The target is a putative pre-16S rRNA nuclease from Desulfurobacteriaceae.

Target sequence: MKRVMALDVGFKKIGIAVSDPLLLTANPHSIIYRKSNKETFSKLLELIEKLDVGKIIIGIPISSEGKETKMAEKIKKFALKLDSFLKERGKKIEIVFIDESYSSLEAKELCRFLGKTEKEEIDDIAAALMLKEWLKVSTMY

Starting antibody Fv, numbered sequentially along each chain: VH: QVQLVQSGAEVKKPGASVKVSCKASGYTSTSYLIHWVRQAPGQGLEWMGYIRISDGKTKYNEKFKGKATMTSDTSASTAYMELSSLRSDDTAVYYCARANPRRVLTLAYWGQGTTVTVSS VL: DIVMTQSPSTLSASVGDRVTITCKASQSISRLLAWYQQKPGKAPKLLISDITRLQSGVPSRFSGSGSGTEFTLTISSLQPDDFATYFCQQSLSDPWTFGQGTKLEIK

Here is the predicted structure of the unmutated complex.
Amino acid sequence: MKRVMALDVGFKKIGIAVSDPLLLTANPHSIIYRKSNKETFSKLLELIEKLDVGKIIIGIPISSEGKETKMAEKIKKFALKLDSFLKERGKKIEIVFIDESYSSLEAKELCRFLGKTEKEEIDDIAAALMLKEWLKVSTMY
Amino acid sequence: QVQLVQSGAEVKKPGASVKVSCKASGYTSTSYLIHWVRQAPGQGLEWMGYIRISDGKTKYNEKFKGKATMTSDTSASTAYMELSSLRSDDTAVYYCARANPRRVLTLAYWGQGTTVTVSS
Amino acid sequence: DIVMTQSPSTLSASVGDRVTITCKASQSISRLLAWYQQKPGKAPKLLISDITRLQSGVPSRFSGSGSGTEFTLTISSLQPDDFATYFCQQSLSDPWTFGQGTKLEIK
Repeated sequence: MKRVMALDVGFKKIGIAVSDPLLLTANPHSIIYRKSNKETFSKLLELIEKLDVGKIIIGIPISSEGKETKMAEKIKKFALKLDSFLKERGKKIEIVFIDESYSSLEAKELCRFLGKTEKEEIDDIAAALMLKEWLKVSTMY
Repeated sequence: QVQLVQSGAEVKKPGASVKVSCKASGYTSTSYLIHWVRQAPGQGLEWMGYIRISDGKTKYNEKFKGKATMTSDTSASTAYMELSSLRSDDTAVYYCARANPRRVLTLAYWGQGTTVTVSS
Repeated sequence: DIVMTQSPSTLSASVGDRVTITCKASQSISRLLAWYQQKPGKAPKLLISDITRLQSGVPSRFSGSGSGTEFTLTISSLQPDDFATYFCQQSLSDPWTFGQGTKLEIK
């Protein structure tokens, strides 16, 4: 089976987690420091091909305020540009959105508890927690 | 089985308020969003906003700010929507709806709707 | 706000017919489009997400297509259970918006 990749998309960094091919585990993988979209998407494409990724999940923040809505829209636009970039290169990758609320907070708390730095390790761990939750949740379709 | 059960129909006079409830059952998590959608008689669907039951965080369609107030009761797994200063054009069916947690941008589960009638 | 415009507003068809309902967005919504079915007195029912993805339990005679700003819902062979009103919906931008609906009637 193809793996599932999770992205924790921030202003400067993207945390990446991937599943095993049997969709049983969620593993922190790496952090991409954002540059141009073309450079960032090319790095994601390399990972997608290397790891045989079939689905990407992307967390979006929940907000009652306009500023948080602005961030959610930026993440959606990033994802849609990534989708276009992948399709232009013949990749059939489904991109879906999930709520990032608890998983992001849990990742930060876990990293702090373990004494890790507040930098790149947190981002990929946050992605892994989102992926873990996605793999566990039953769908009713 | 995820189910959303809404409170019964309401008849109100102009100027009154009404509070509609939406109880989630068959699933114990309260970390998801409850969306509210209205449908005026013979009309289409209008998205009003959402609330996360677990912490009461809300997002409103600007059209309904000041008219609608969304609240929640985490222990009862229930979302509420209060409509204030009712007018005849607030007459509609009000639905609550929820996404599949794995696909949060579509509304997979719907309550049966609550008809609110405002008549002089 | 992103305006979703459906055509036709009303469609008359017979059991066994192939029908197509169109939805146009006022700006690109990429693939963030869903289709719902609503019968009188009932809540809407999600049929299709992400343009083409059928919900579990939705018959295979339903299909979706399109991209960007123009989308279609197709029913390949109408059944009596399919007479209803159909709505498209975008989730790219807040507020989420629905098309005005297409009523599919028996004739």

All structures and binding effects below, however plausible, are computed predictions rather than measurements.

Heavy-chain K57A with light-chain D94N gives a predicted loss against the starting design. Both original residues are peripheral: K57 grazes target S63 and S64, and D94 grazes target T69 and E73. The variant cannot be placed reliably, so neither replacement can be singled out. The start remains the working design.

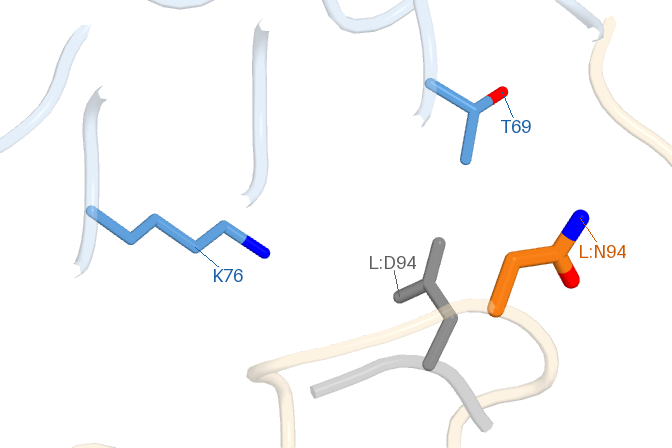
Light-chain D94N near target T69 and K76, with the old side chain gray, the new one orange and target residues blue. Dashes in these pictures mark polar contacts in a single prediction; some don't hold up in repeat predictions, and the text doesn't count them.

With heavy-chain N100T, the modelled interface deteriorates sharply. N100, in CDR-H3, only brushes target Y141, which does not explain so large an effect, and the variant has no dependable pose. The loop may tolerate a β-branched residue poorly here. N100 stays.

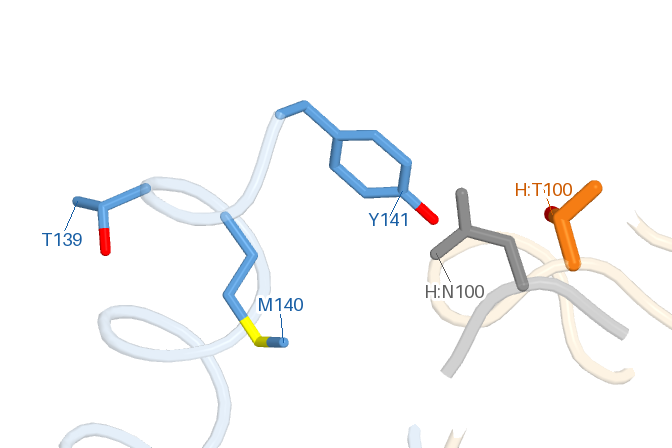
Heavy-chain N100T beside target T139, M140 and Y141.

Light-chain S93Y is predicted to be strongly deleterious and is dropped. The CDR-L3 serine hydrogen-bonds to target E73. Where the tyrosine would settle is uncertain, but a rigid aromatic ring may fit this polar site badly.

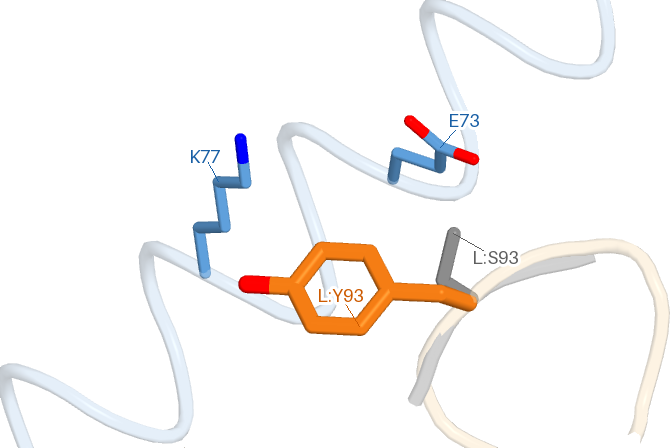
Light-chain S93Y, overlaid on the earlier pose, with target E73 and K77.

Light-chain S91R brings a large predicted loss. S91 hydrogen-bonds to target K76 through its backbone, which arginine could in principle also do. No trustworthy pose emerges, so crowding of CDR-L3 or repulsion from the target lysine is only conjecture. The serine is retained.

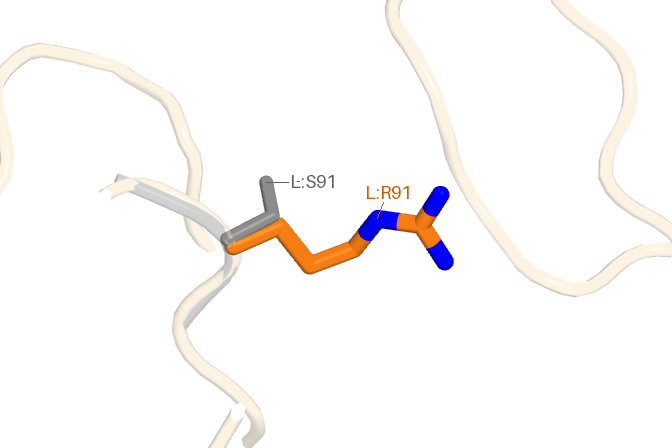
Light-chain S91R, overlaid on the earlier pose, with no target residue near enough to draw.

With light-chain R31F, the modelled interface improves. The CDR-L1 arginine forms a salt bridge with target D83 and a hydrogen bond to the I95 backbone, but lies near the positive K87. Phenylalanine gives up those polar contacts and rests against target L80, D83, I95 and F97, while heavy-chain R103 gains contact with target V96. This largely hydrophobic patch appears to suit a ring better than a charge. The variant becomes the working design.

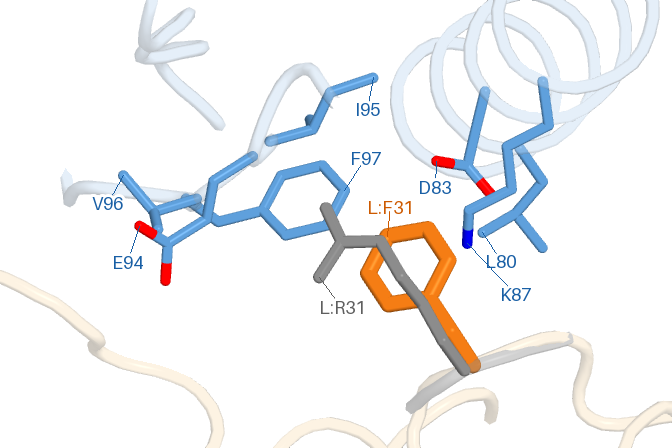
Light-chain R31F among target L80, D83, K87, I95 and F97.

Heavy-chain R102Y/Y109F produces a large predicted loss and is set aside. In CDR-H3, R102 lies against target W134, V137 and S138, close to the like-charged K55, while Y109 just reaches target Y141. The variant's placement is unresolved, leaving unclear which replacement does the damage.

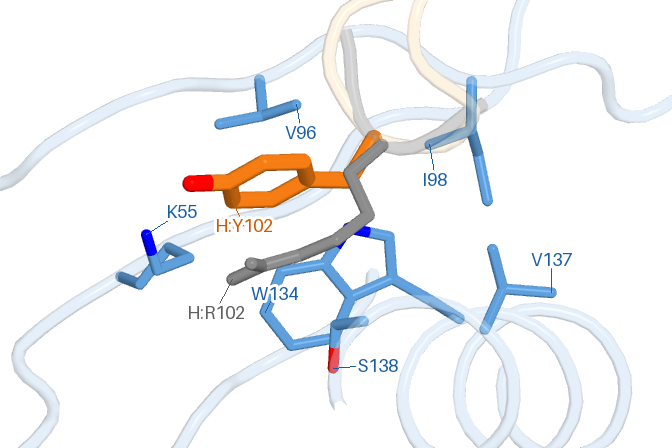
Heavy-chain R102Y with target K55, W134, V137 and S138.

Heavy-chain K57A/P101V is predicted to be neutral. A57 settles against target S63, which the lysine only skims. V101 keeps the proline's contact with target V137 and exchanges Y141 for Y102, plausibly an even trade of aromatic neighbours. The working design is unchanged.

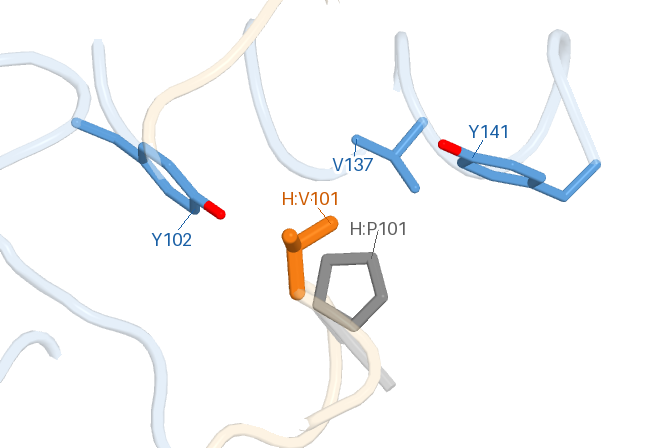
Heavy-chain P101V with target Y102, V137 and Y141.

Combining heavy-chain D55N with light-chain F31R makes the modelled interface deteriorate. N55 loses the aspartate's faint contact with target Y102. R31 recovers its bonds to target D83 and the I95 backbone and still touches L80, but no longer lies against F97. Light-chain S93 and D94 gain contacts with target E73 and T69, respectively, without offsetting the loss. The result agrees with the earlier preference for F31, which stays, although D55N may contribute.

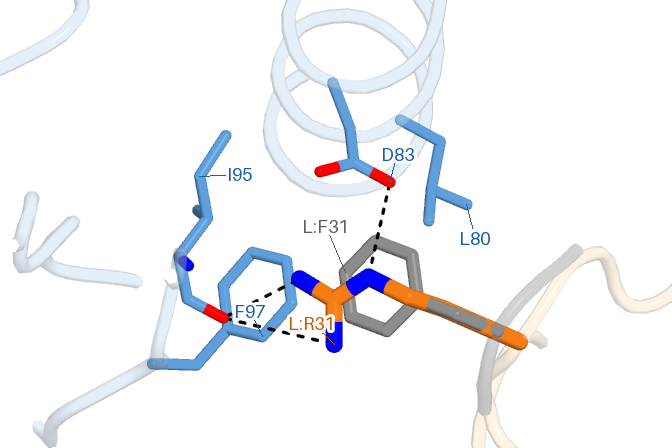
Light-chain F31R facing target L80, D83, I95 and F97.

Heavy-chain V104L leaves predicted binding about the same and is not adopted. Both residues hydrogen-bond backbone to backbone with target F97 and lie against F97 and I98. Leucine reaches target I60 and D99 in place of I62, while heavy-chain R52 picks up I62 and light-chain L92 picks up target L80. The shared backbone pairing may matter more than the extra bulk.

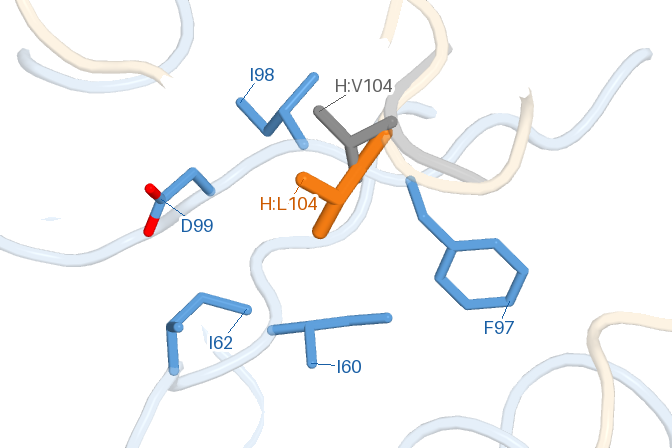
Heavy-chain V104L among target I60, I62, F97, I98 and D99.

Heavy-chain R102Q with light-chain S30G yields a large predicted gain. Glutamine preserves the packing against target W134, V137 and S138, adds hydrogen bonding with W134 involving the backbone of each, and removes a positive charge near target K55. G30 retains only a trace of the serine's contact with target L80. Less repulsion and better hydrogen bonding offer a likely explanation, but the glycine's share cannot be separated. Both replacements enter the working design.

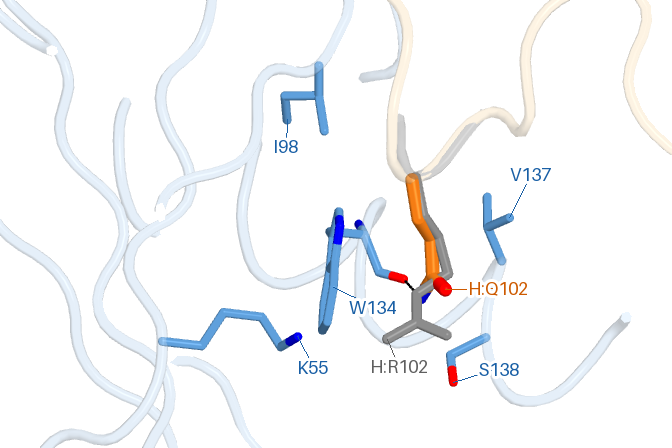
Heavy-chain R102Q with target K55, W134, V137 and S138.

Heavy-chain V104L/L105Y is predicted to be deleterious and is discarded. L104 keeps the backbone bond to target F97 and extends to I62 and D99. Y105 meets the same target residues as the leucine, I60, K76 and F97, but light-chain L92 loses its packing against K76. Since V104L alone is neutral in the earlier background, suspicion falls on the larger, more polar tyrosine.

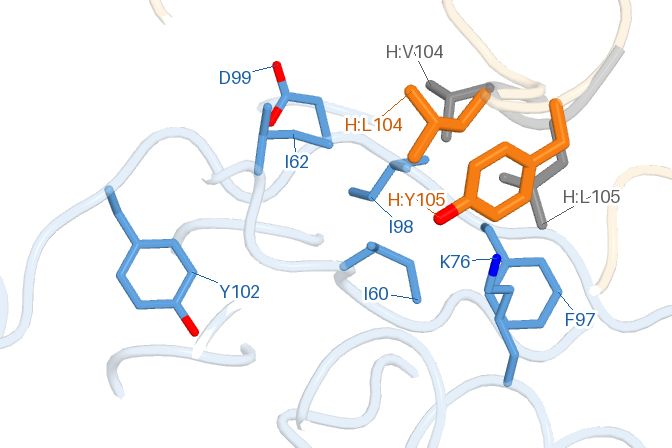
Heavy-chain V104L/L105Y among target I60, I62, K76, F97 and I98.

Heavy-chain N100A with light-chain S93R makes little predicted difference. A100 has no persistent target contact, and heavy-chain Q102 loses its bond to the target W134 backbone and its contact with S138. R93 turns the hydrogen bond with target E73 into a salt bridge, perhaps offset by the nearby positive K77. The earlier losses at these positions therefore seem to reflect threonine and tyrosine more than a strict need for the original residues. Neither replacement is kept.

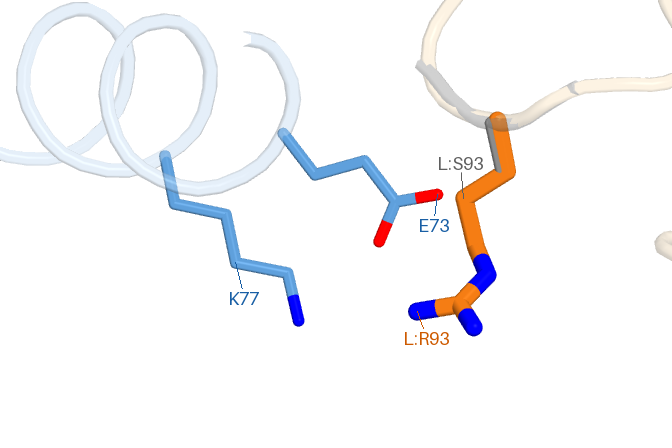
Light-chain S93R beside target E73 and K77.

With heavy-chain S31V/T58L, the modelled interface holds level. V31, in CDR-H1, leans on target Y102 as the serine does. In CDR-H2, L58 forms backbone hydrogen bonding with target S64, where threonine only grazes S63 and S64. That added contact brings no evident benefit, and the working design stands.

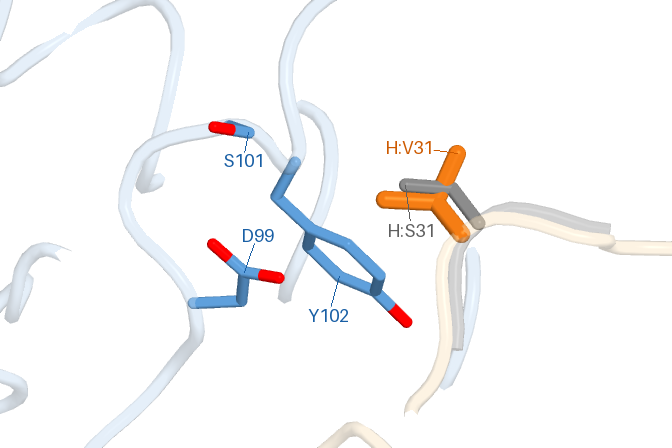
Heavy-chain S31V near target D99, S101 and Y102.

Heavy-chain K57A with light-chain R53T is predicted to be neutral. Position 57 remains marginal, while T53, in CDR-L2, forfeits the salt bridge to target E94. New contacts may compensate: heavy-chain R52 bonds to the target I62 backbone, and heavy-chain K59 pairs with target E65. The variant is not carried forward.

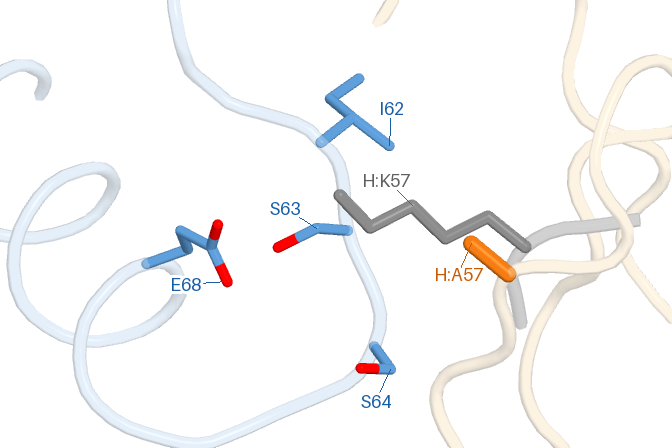
Heavy-chain K57A near target I62, S63, S64 and E68.

A predicted loss follows light-chain L92I/S93P. I92 keeps the backbone hydrogen bond to target K76, but its side chain shifts from K76 to L80. Proline loses the serine's bond to target E73 and may also constrain CDR-L3. Either replacement could be responsible, and both are dropped.

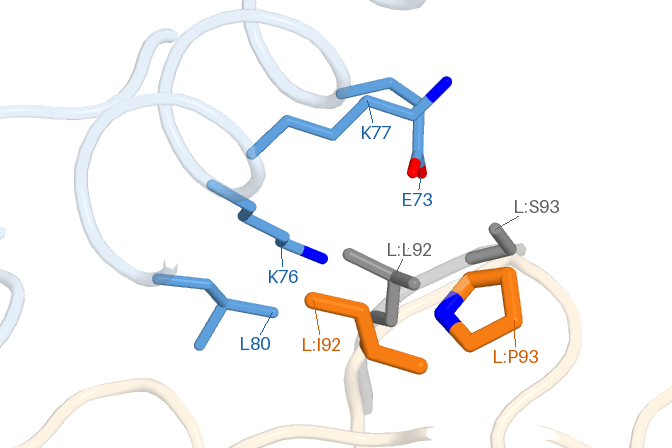
Light-chain L92I/S93P alongside target E73, K76, K77 and L80.

With heavy-chain Y50I and light-chain G30D, the modelled interface deteriorates markedly. I50 contacts target S63 instead of the hydrophobic I62 covered by the tyrosine. D30 lies against target L80 but brings a negative charge near D83. Heavy-chain Q102 also loses its hydrogen bonding with target W134, and light-chain F31 loses target I95. Poorer packing and repulsion may both contribute, and the variant is rejected.

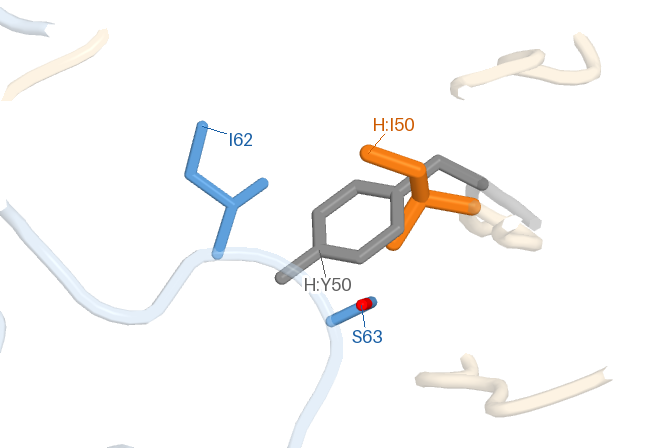
Heavy-chain Y50I beside target I62 and S63.

The best design overall carries heavy-chain R102Q and light-chain S30G/R31F, with a confidently modelled interface and a large predicted gain over the start.

Final sequence: VH: QVQLVQSGAEVKKPGASVKVSCKASGYTSTSYLIHWVRQAPGQGLEWMGYIRISDGKTKYNEKFKGKATMTSDTSASTAYMELSSLRSDDTAVYYCARANPQRVLTLAYWGQGTTVTVSS VL: DIVMTQSPSTLSASVGDRVTITCKASQSIGFLLAWYQQKPGKAPKLLISDITRLQSGVPSRFSGSGSGTEFTLTISSLQPDDFATYFCQQSLSDPWTFGQGTKLEIK

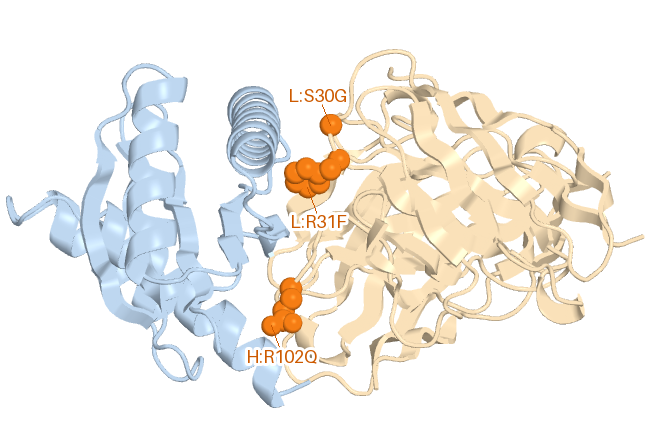
The whole final complex, target pale blue and binder pale orange, with side chains that differ from the start as orange spheres.

The predictions favor a hydrophobic centre around target F97. Heavy-chain V104 pairs with that strand's backbone, with leucine also tolerated, while heavy-chain L105 and light-chain L32 cover F97 and the adjoining helix. Light-chain position 31 does better with phenylalanine than with arginine, even at the cost of a salt bridge. Heavy-chain L33 and Y50 supply further packing against target I62.

Around this centre, the favored combination is a neutral, hydrogen-bonding glutamine at heavy-chain 102, against target W134, together with glycine at light-chain 30. The best model also keeps salt bridges from heavy-chain R52 and R103 to target D99 and E94, respectively, and hydrogen bonds from light-chain CDR-L3 to target K76 and E73.

The predictions argue most directly against heavy-chain N100T and light-chain S91R and S93Y. Paired variants suggest, less certainly, avoiding tyrosine at heavy-chain 102 or 105, isoleucine at heavy-chain 50, an acid at light-chain 30, proline at light-chain 93 and asparagine at light-chain 94. Extra contacts at the rim, such as those to target S63 and S64, bring no predicted gain in the combinations tried.